Side-chain swaps in a nanobody designed against a peptidase C39-like domain-containing protein

The target was a peptidase C39-like domain-containing protein: MSRWKPYNPNPRASNVGDCTVRAISKALNQDWETTYAGLSFMGFSLSDMPSANHVWSAYLRRKGFRRHLVDDHNQDIYTVRDFCEDNPKGTYILAIDGHVVCVQDGYYWDSWDSGNEIPIYYWER

Starting nanobody, numbered sequentially along the chain: EVQLVESGGGLVQPGGSLRLSCAASGRTDSVHLYGWFRQAPGKGRELVASIFRSSDITYYPDSVEGRFTISRDNAKRMVYLQMNSLRAEDTAVYYCAAMIILSPRSFENYWGQGTQVTVSS

This is the structural model for those sequences.
Amino acid sequence: MSRWKPYNPNPRASNVGDCTVRAISKALNQDWETTYAGLSFMGFSLSDMPSANHVWSAYLRRKGFRRHLVDDHNQDIYTVRDFCEDNPKGTYILAIDGHVVCVQDGYYWDSWDSGNEIPIYYWER
Amino acid sequence: EVQLVESGGGLVQPGGSLRLSCAASGRTDSVHLYGWFRQAPGKGRELVASIFRSSDITYYPDSVEGRFTISRDNAKRMVYLQMNSLRAEDTAVYYCAAMIILSPRSFENYWGQGTQVTVSS
Repeated sequence: MSRWKPYNPNPRASNVGDCTVRAISKALNQDWETTYAGLSFMGFSLSDMPSANHVWSAYLRRKGFRRHLVDDHNQDIYTVRDFCEDNPKGTYILAIDGHVVCVQDGYYWDSWDSGNEIPIYYWER
Repeated sequence: EVQLVESGGGLVQPGGSLRLSCAASGRTDSVHLYGWFRQAPGKGRELVASIFRSSDITYYPDSVEGRFTISRDNAKRMVYLQMNSLRAEDTAVYYCAAMIILSPRSFENYWGQGTQVTVSS
């Protein structure tokens, strides 16, 4: 039915701008604070905020993820939900304009229903 | 401002143990995270342990997990790194670090001067 799995590992259960921490926590099966600490020290090494694209990208590369573009042919209509239908197995982190979401085994794990959002690229391990 | 002073480095045989200490001063109540980094000759600086100032949540990379333990004592303003089962590849300068988040888009990082750890073969 729905491919959305409501998910918010933030210990205060708040809806803040922590989407990269949320998505990576799910993808790596680690708690929110562990992910935030890892991103924070990666940012420290690269002199930028934990949420900066090149910081969380570097973190993912060290965890064995590699980045792939979503096919330009599908760019305006290919949704997170469509990605889930096409990828019923595996763990992915999808980058959307201003947002990041984990797809795992054909479901998207997010604090809100991001199923209609349009991914630009994704990370796969 | 936060000042960090490391101590406890030295020469140790493989398989040995060493405990590093980091004395923090200044605006330590503003610290978000403490960490230990190391830098081996000819290599970049790498994270070896981290801990929140206000909780006991810790993080370690695979290369040191199970061998290194970070801890802190906020009352004494101390951060520690216990290093066990030391190997030659652990030879590096070790730095205590503190991160303060100033705003949603800015932070400051503070570093100690470093302390040398040498694991002789």

All structures and effects described here are model predictions, and none was tested experimentally.

The double swap S50F/I101W pushed predicted binding upward. In the binder's CDR2, Ser50 had touched only target Phe41, whereas Phe50 lay against Ala37, Ser40, Phe41 and Phe44 on a target helix. In CDR3, Ile101 had grazed target Tyr36, whereas Trp101 covered Tyr36, Ser40, Met49 and Pro50. The rings probably buried more of this largely nonpolar surface, although their contributions were not separated. This mutant became the reference, the design on which further swaps were made.

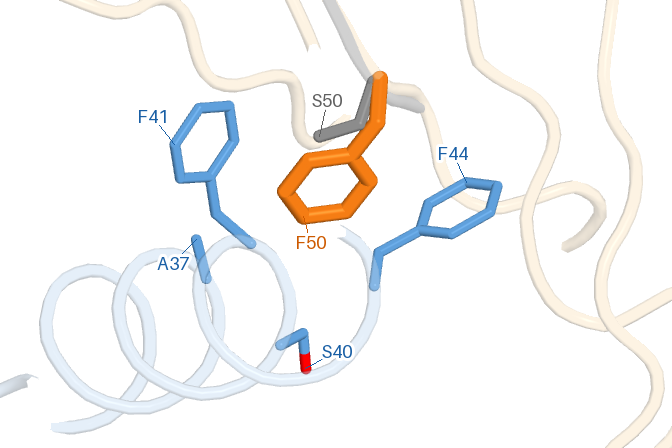
S50F beside target Ala37, Ser40, Phe41 and Phe44, with the old side chain gray, the new one orange and target residues blue. Throughout, dashed lines are the polar contacts of just the one model drawn; the text goes by what most predictions agree on, which may be fewer bonds.

The mutant carrying I57F/Y59R/F107S was predicted to fall far short of the reference and had no reliable binding pose. In the reference, CDR2 residues Ile57 and Tyr59 met the target helix, the first at Glu33 and the second at Ala37, Gly38 and Phe41. Phe107 in CDR3 rested on the target loop at Ser47, Asp48 and Met49. A charge beside the nonpolar patch or the loss of the ring on the loop could each have been costly.

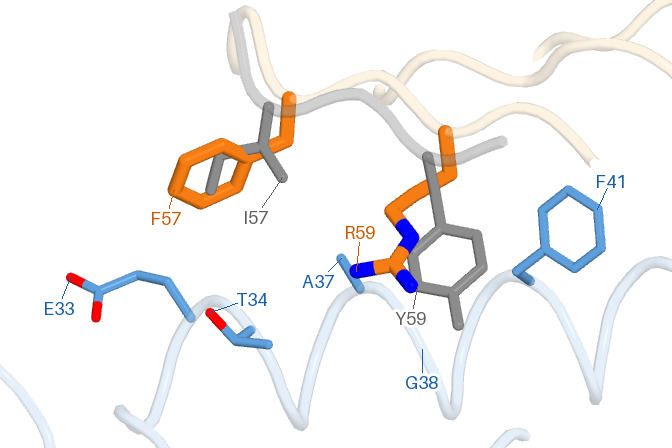
Y59R and I57F with target Glu33, Thr34, Ala37, Gly38 and Phe41.

With M99R introduced, predicted affinity fell sharply. Met99 in the binder's CDR3 had lain against target Phe44 and Ser47. Arginine is longer and charged, and may have been hard to accommodate among these neighbors, but the complex was too uncertain to show its contacts.

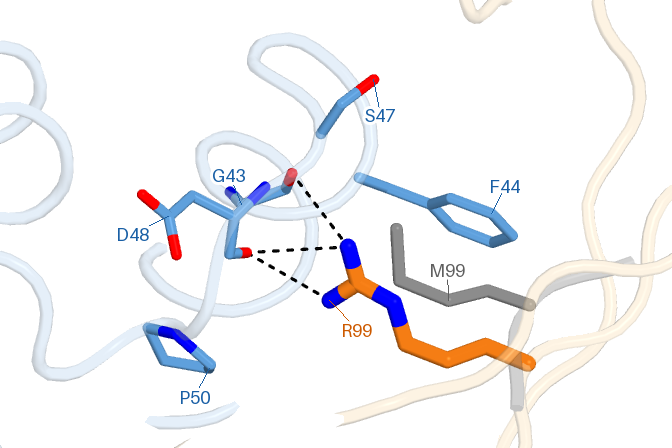
M99R with target Gly43, Phe44, Ser47, Asp48 and Pro50.

Following Y34L/F50N, the modelled complex was far less stable and its arrangement uncertain. Tyr34 in the binder's CDR1 had only brushed target Phe44, while Phe50 had sat against both target phenylalanines. Replacing that ring with a small polar amide was the likelier cause, though a structural role for Tyr34 could not be excluded.

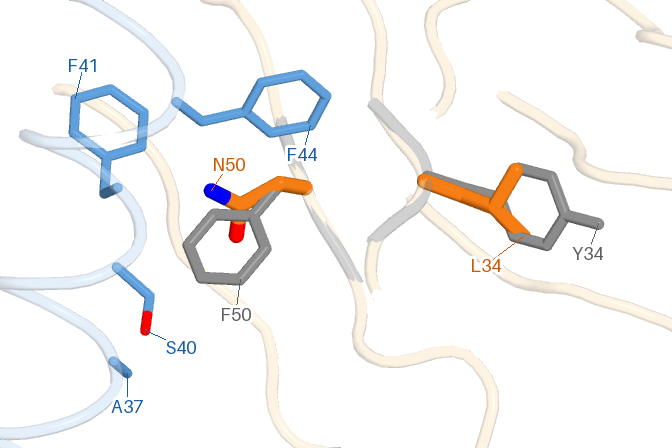
F50N and Y34L with target Ala37, Ser40, Phe41 and Phe44.

In the Y59L mutant, the predicted interaction was strengthened. Leu59 kept the tyrosine's contacts with target Ala37 and Phe41 but no longer reached Gly38, and binder Phe50 lost touch with Ala37. Added contact therefore did not explain the gain. A compact, wholly nonpolar side chain may simply have fitted the helix better. Leu59 was carried into the reference.

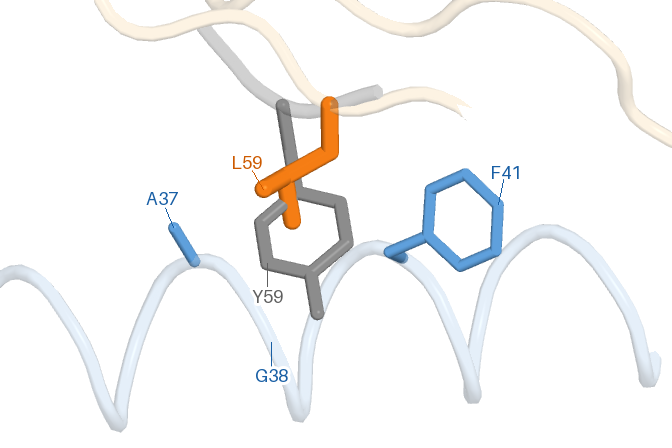
Y59L with target Ala37, Gly38 and Phe41.

M99R, repeated on this new reference, drove predicted binding steeply downward. The methionine that had touched target Phe44 and Ser47 was again removed, and no dependable pose emerged. Leu59 evidently did not help the binder accept the arginine.

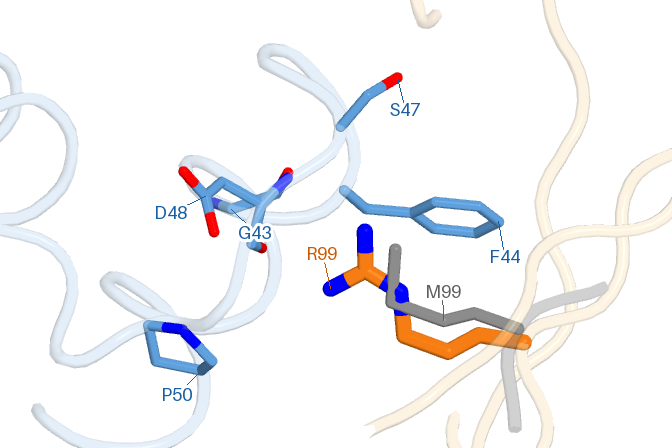
M99R with target Gly43, Phe44, Ser47, Asp48 and Pro50.

The L33M/M99R/R105E mutant underperformed the reference in predicted binding. Arg99 stayed against target Phe44 and hydrogen-bonded to the backbone of Gly43 and Asp48, which suits a side chain rich in hydrogen-bond donors. Met33 in CDR1 added target Ser40 to the leucine's contact with Phe44, and CDR3 position 105 only grazed target Met49, whether arginine or glutamate. However, binder Trp101 lost target Ser40 and Pro50, which may have outweighed the new bonds.

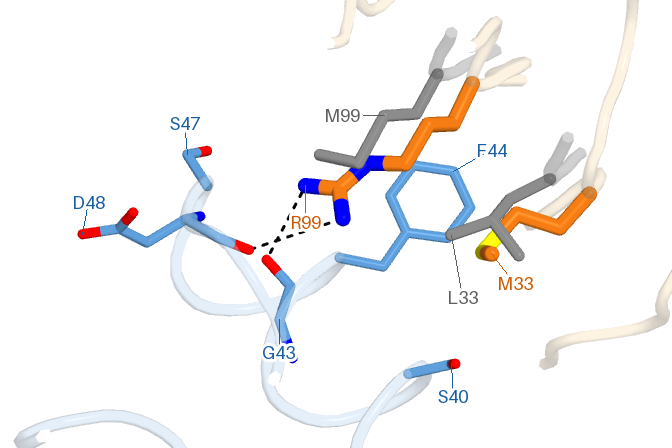
M99R and L33M with target Ser40, Gly43, Phe44, Ser47 and Asp48.

With F50Y/F52Y/F107Y introduced, computed affinity dropped greatly, and the binder could not be placed reliably. Each swap added a hydroxyl to an interface ring. Phe50 had contacted target Ser40, Phe41 and Phe44, Phe52 in CDR2 had contacted Tyr36, Ala37 and Ser40, and Phe107 had covered the target loop. A buried hydroxyl needs room and a hydrogen-bond partner, and at least one of these sites may have lacked them.

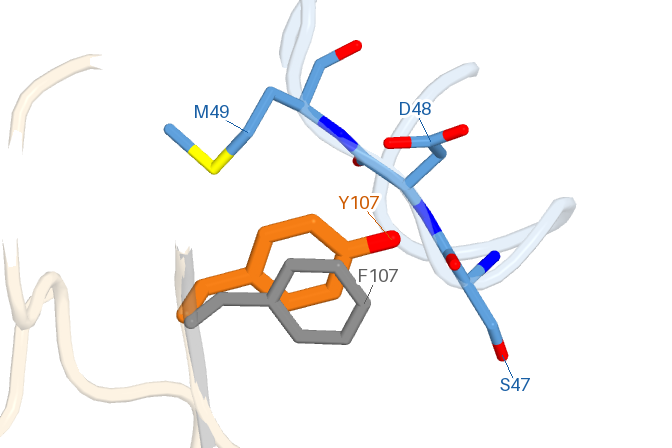
F107Y with target Ser47, Asp48 and Met49.

Following L33M/R105E, the predicted complex was much less stable and had no trustworthy pose. Binder Leu33 had touched target Phe44, and Arg105 had lain at the margin near Met49. These modest contacts did not account for so large a loss.

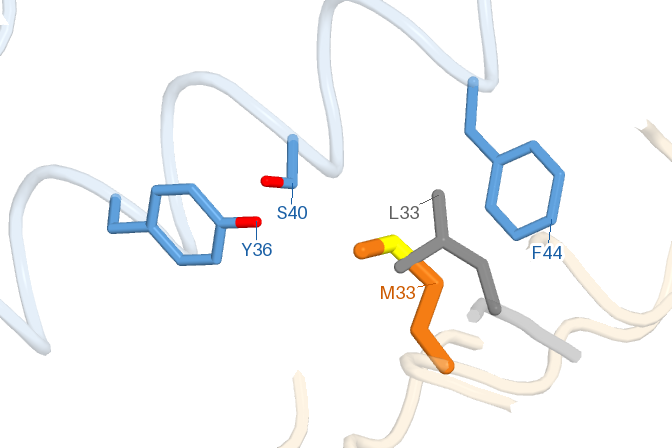
L33M with target Tyr36, Ser40 and Phe44.

In the Y34N/F52Y/S103G mutant, the predicted interaction was severely weakened, leaving the pose unresolved. Binder Tyr34 and Ser103 had made only glancing contact with target Phe44 and Met49, respectively, whereas Phe52 had sat firmly on the helix. The added hydroxyl was one possible cause, but removing the Tyr34 ring or loosening CDR3 with glycine could also have disturbed the binder's shape.

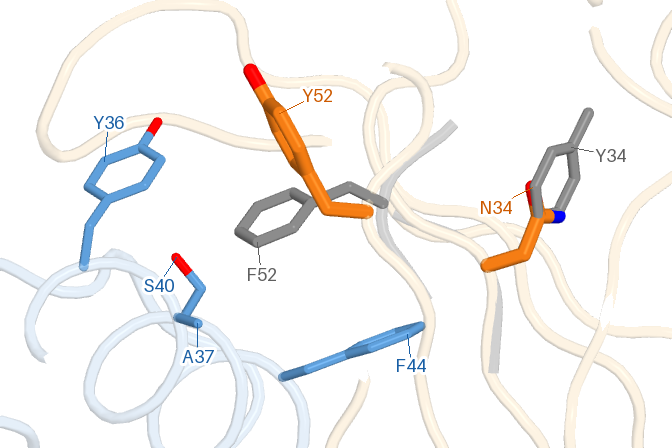
F52Y and Y34N with target Tyr36, Ala37, Ser40 and Phe44.

G35Y/F52Y/L59M likewise pushed predicted binding far downward, with no credible pose. Gly35 in CDR1 had lain just within reach of target Phe44, so a tyrosine there may have crowded that ring. The mutant also altered Phe52 and Leu59, both of which had met target Ala37, so no single swap could be blamed.

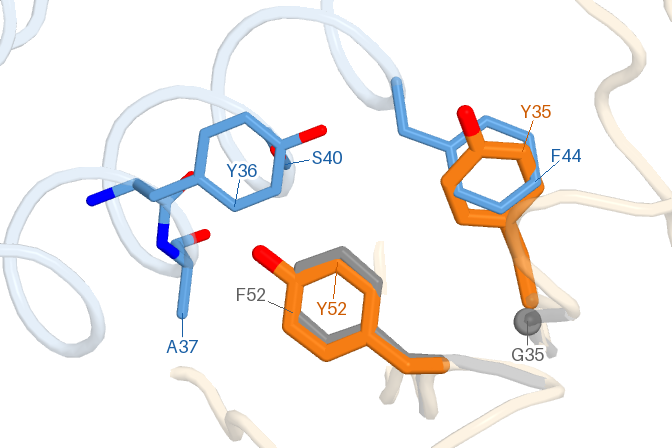
F52Y and G35Y with target Tyr36, Ala37, Ser40 and Phe44.

The binder carrying L33M/M99R was predicted to bind much more weakly than the reference. Met33 reached target Ser40 as well as Phe44, and Arg99 formed its backbone bonds to Gly43 and Asp48, while binder Trp101 again lost Ser40. The same pair had fared less badly with R105E, suggesting that glutamate helped in the presence of Arg99, perhaps by offsetting positive charge in CDR3.

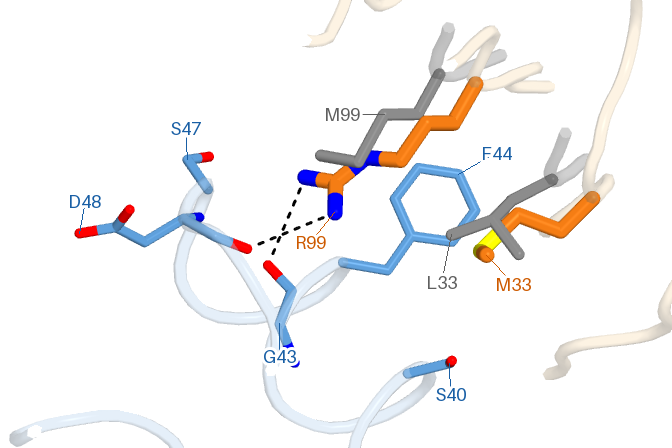
M99R and L33M with target Ser40, Gly43, Phe44, Ser47 and Asp48.

With M99R/R105E introduced, predicted affinity fell, though less than with M99R alone. Arg99 traded the methionine's contact with target Ser47 for the two backbone bonds, and Glu105 remained peripheral. Binder Trp101 lost target Tyr36 and Ser40. Its repeated loss of contacts suggested that tryptophan and Arg99 competed for space.

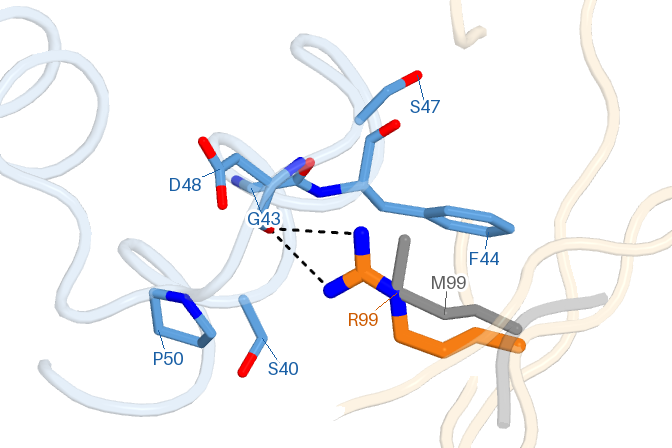
M99R with target Ser40, Gly43, Phe44, Ser47, Asp48 and Pro50.

Following M99R/W101Y/R105E, the complex was predicted to be more stable. Arg99 bonded to the backbone of target Gly43 and Asp48 and touched Phe44, while Glu105 still only skimmed Met49. Tyr101 gave up the tryptophan's contacts with target Tyr36 and Ser40 but held Met49 and Pro50. Only W101Y distinguished this mutant from the preceding one, so that swap turned a loss into a gain, plausibly because the smaller ring left room for the arginine. All three swaps entered the reference.

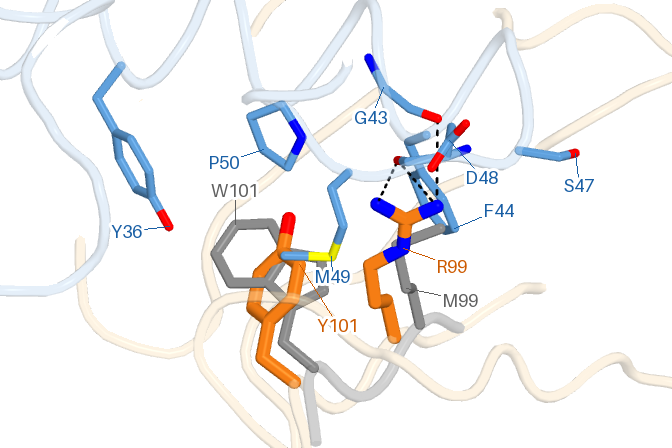
M99R and W101Y with target Tyr36, Gly43, Phe44, Ser47, Asp48, Met49 and Pro50.

In the L33M mutant, the predicted interaction was essentially preserved. Methionine touched target Phe44 just as leucine had, consistent with their similar size and nonpolar character. The reference kept Leu33.

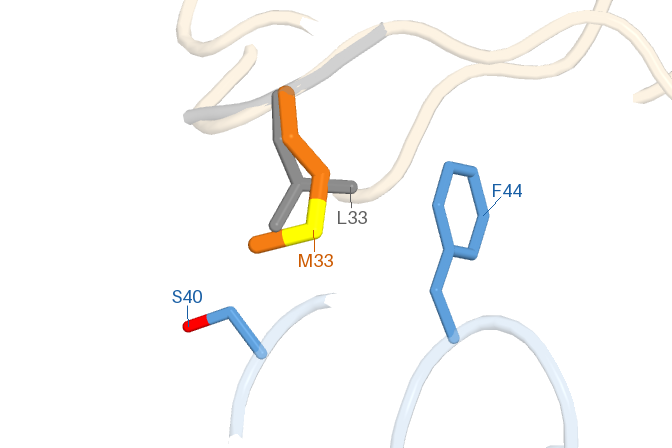
L33M with target Ser40 and Phe44.

The best design overall carried S50F/Y59L/M99R/I101Y/R105E relative to the start. It had a confidently modelled interface and was predicted to bind far better than the starting nanobody.

Final sequence: EVQLVESGGGLVQPGGSLRLSCAASGRTDSVHLYGWFRQAPGKGRELVAFIFRSSDITLYPDSVEGRFTISRDNAKRMVYLQMNSLRAEDTAVYYCAARIYLSPESFENYWGQGTQVTVSS

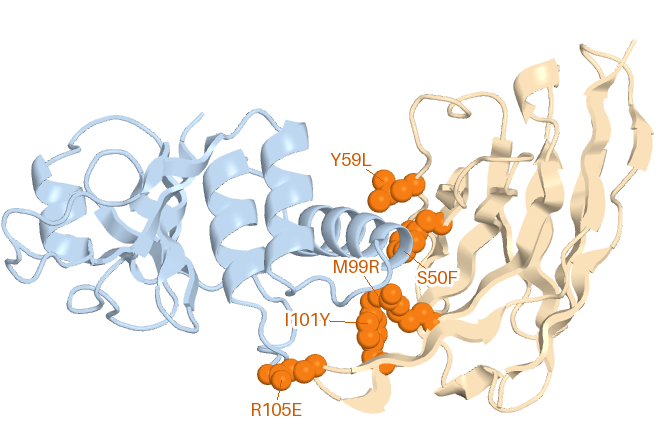
The final complex, with the target pale blue, the binder pale orange and side chains that differ from the start as orange spheres.

The predictions favored nonpolar cover for the target helix around Phe41 and Phe44. The binder supplied it through Phe50, Phe52 and a compact Leu59, supported by Phe37, Leu47, Pro61, Ala97 and either leucine or methionine at 33. At the adjoining target loop, they favored Phe107 over residues 47 to 49, Tyr101 on Met49 and Pro50, and Arg99 donating hydrogen bonds to the Gly43 and Asp48 backbone. That arginine was beneficial only in the mutant that also had Tyr101 and Glu105.

The predictions argued against pairing Arg99 with Trp101. They also disfavored mutants with more polar side chains at binder positions 50, 52 or 107, arginine at 59, a smaller residue at 34 or a bulky one at 35, although those swaps were tested only in combinations.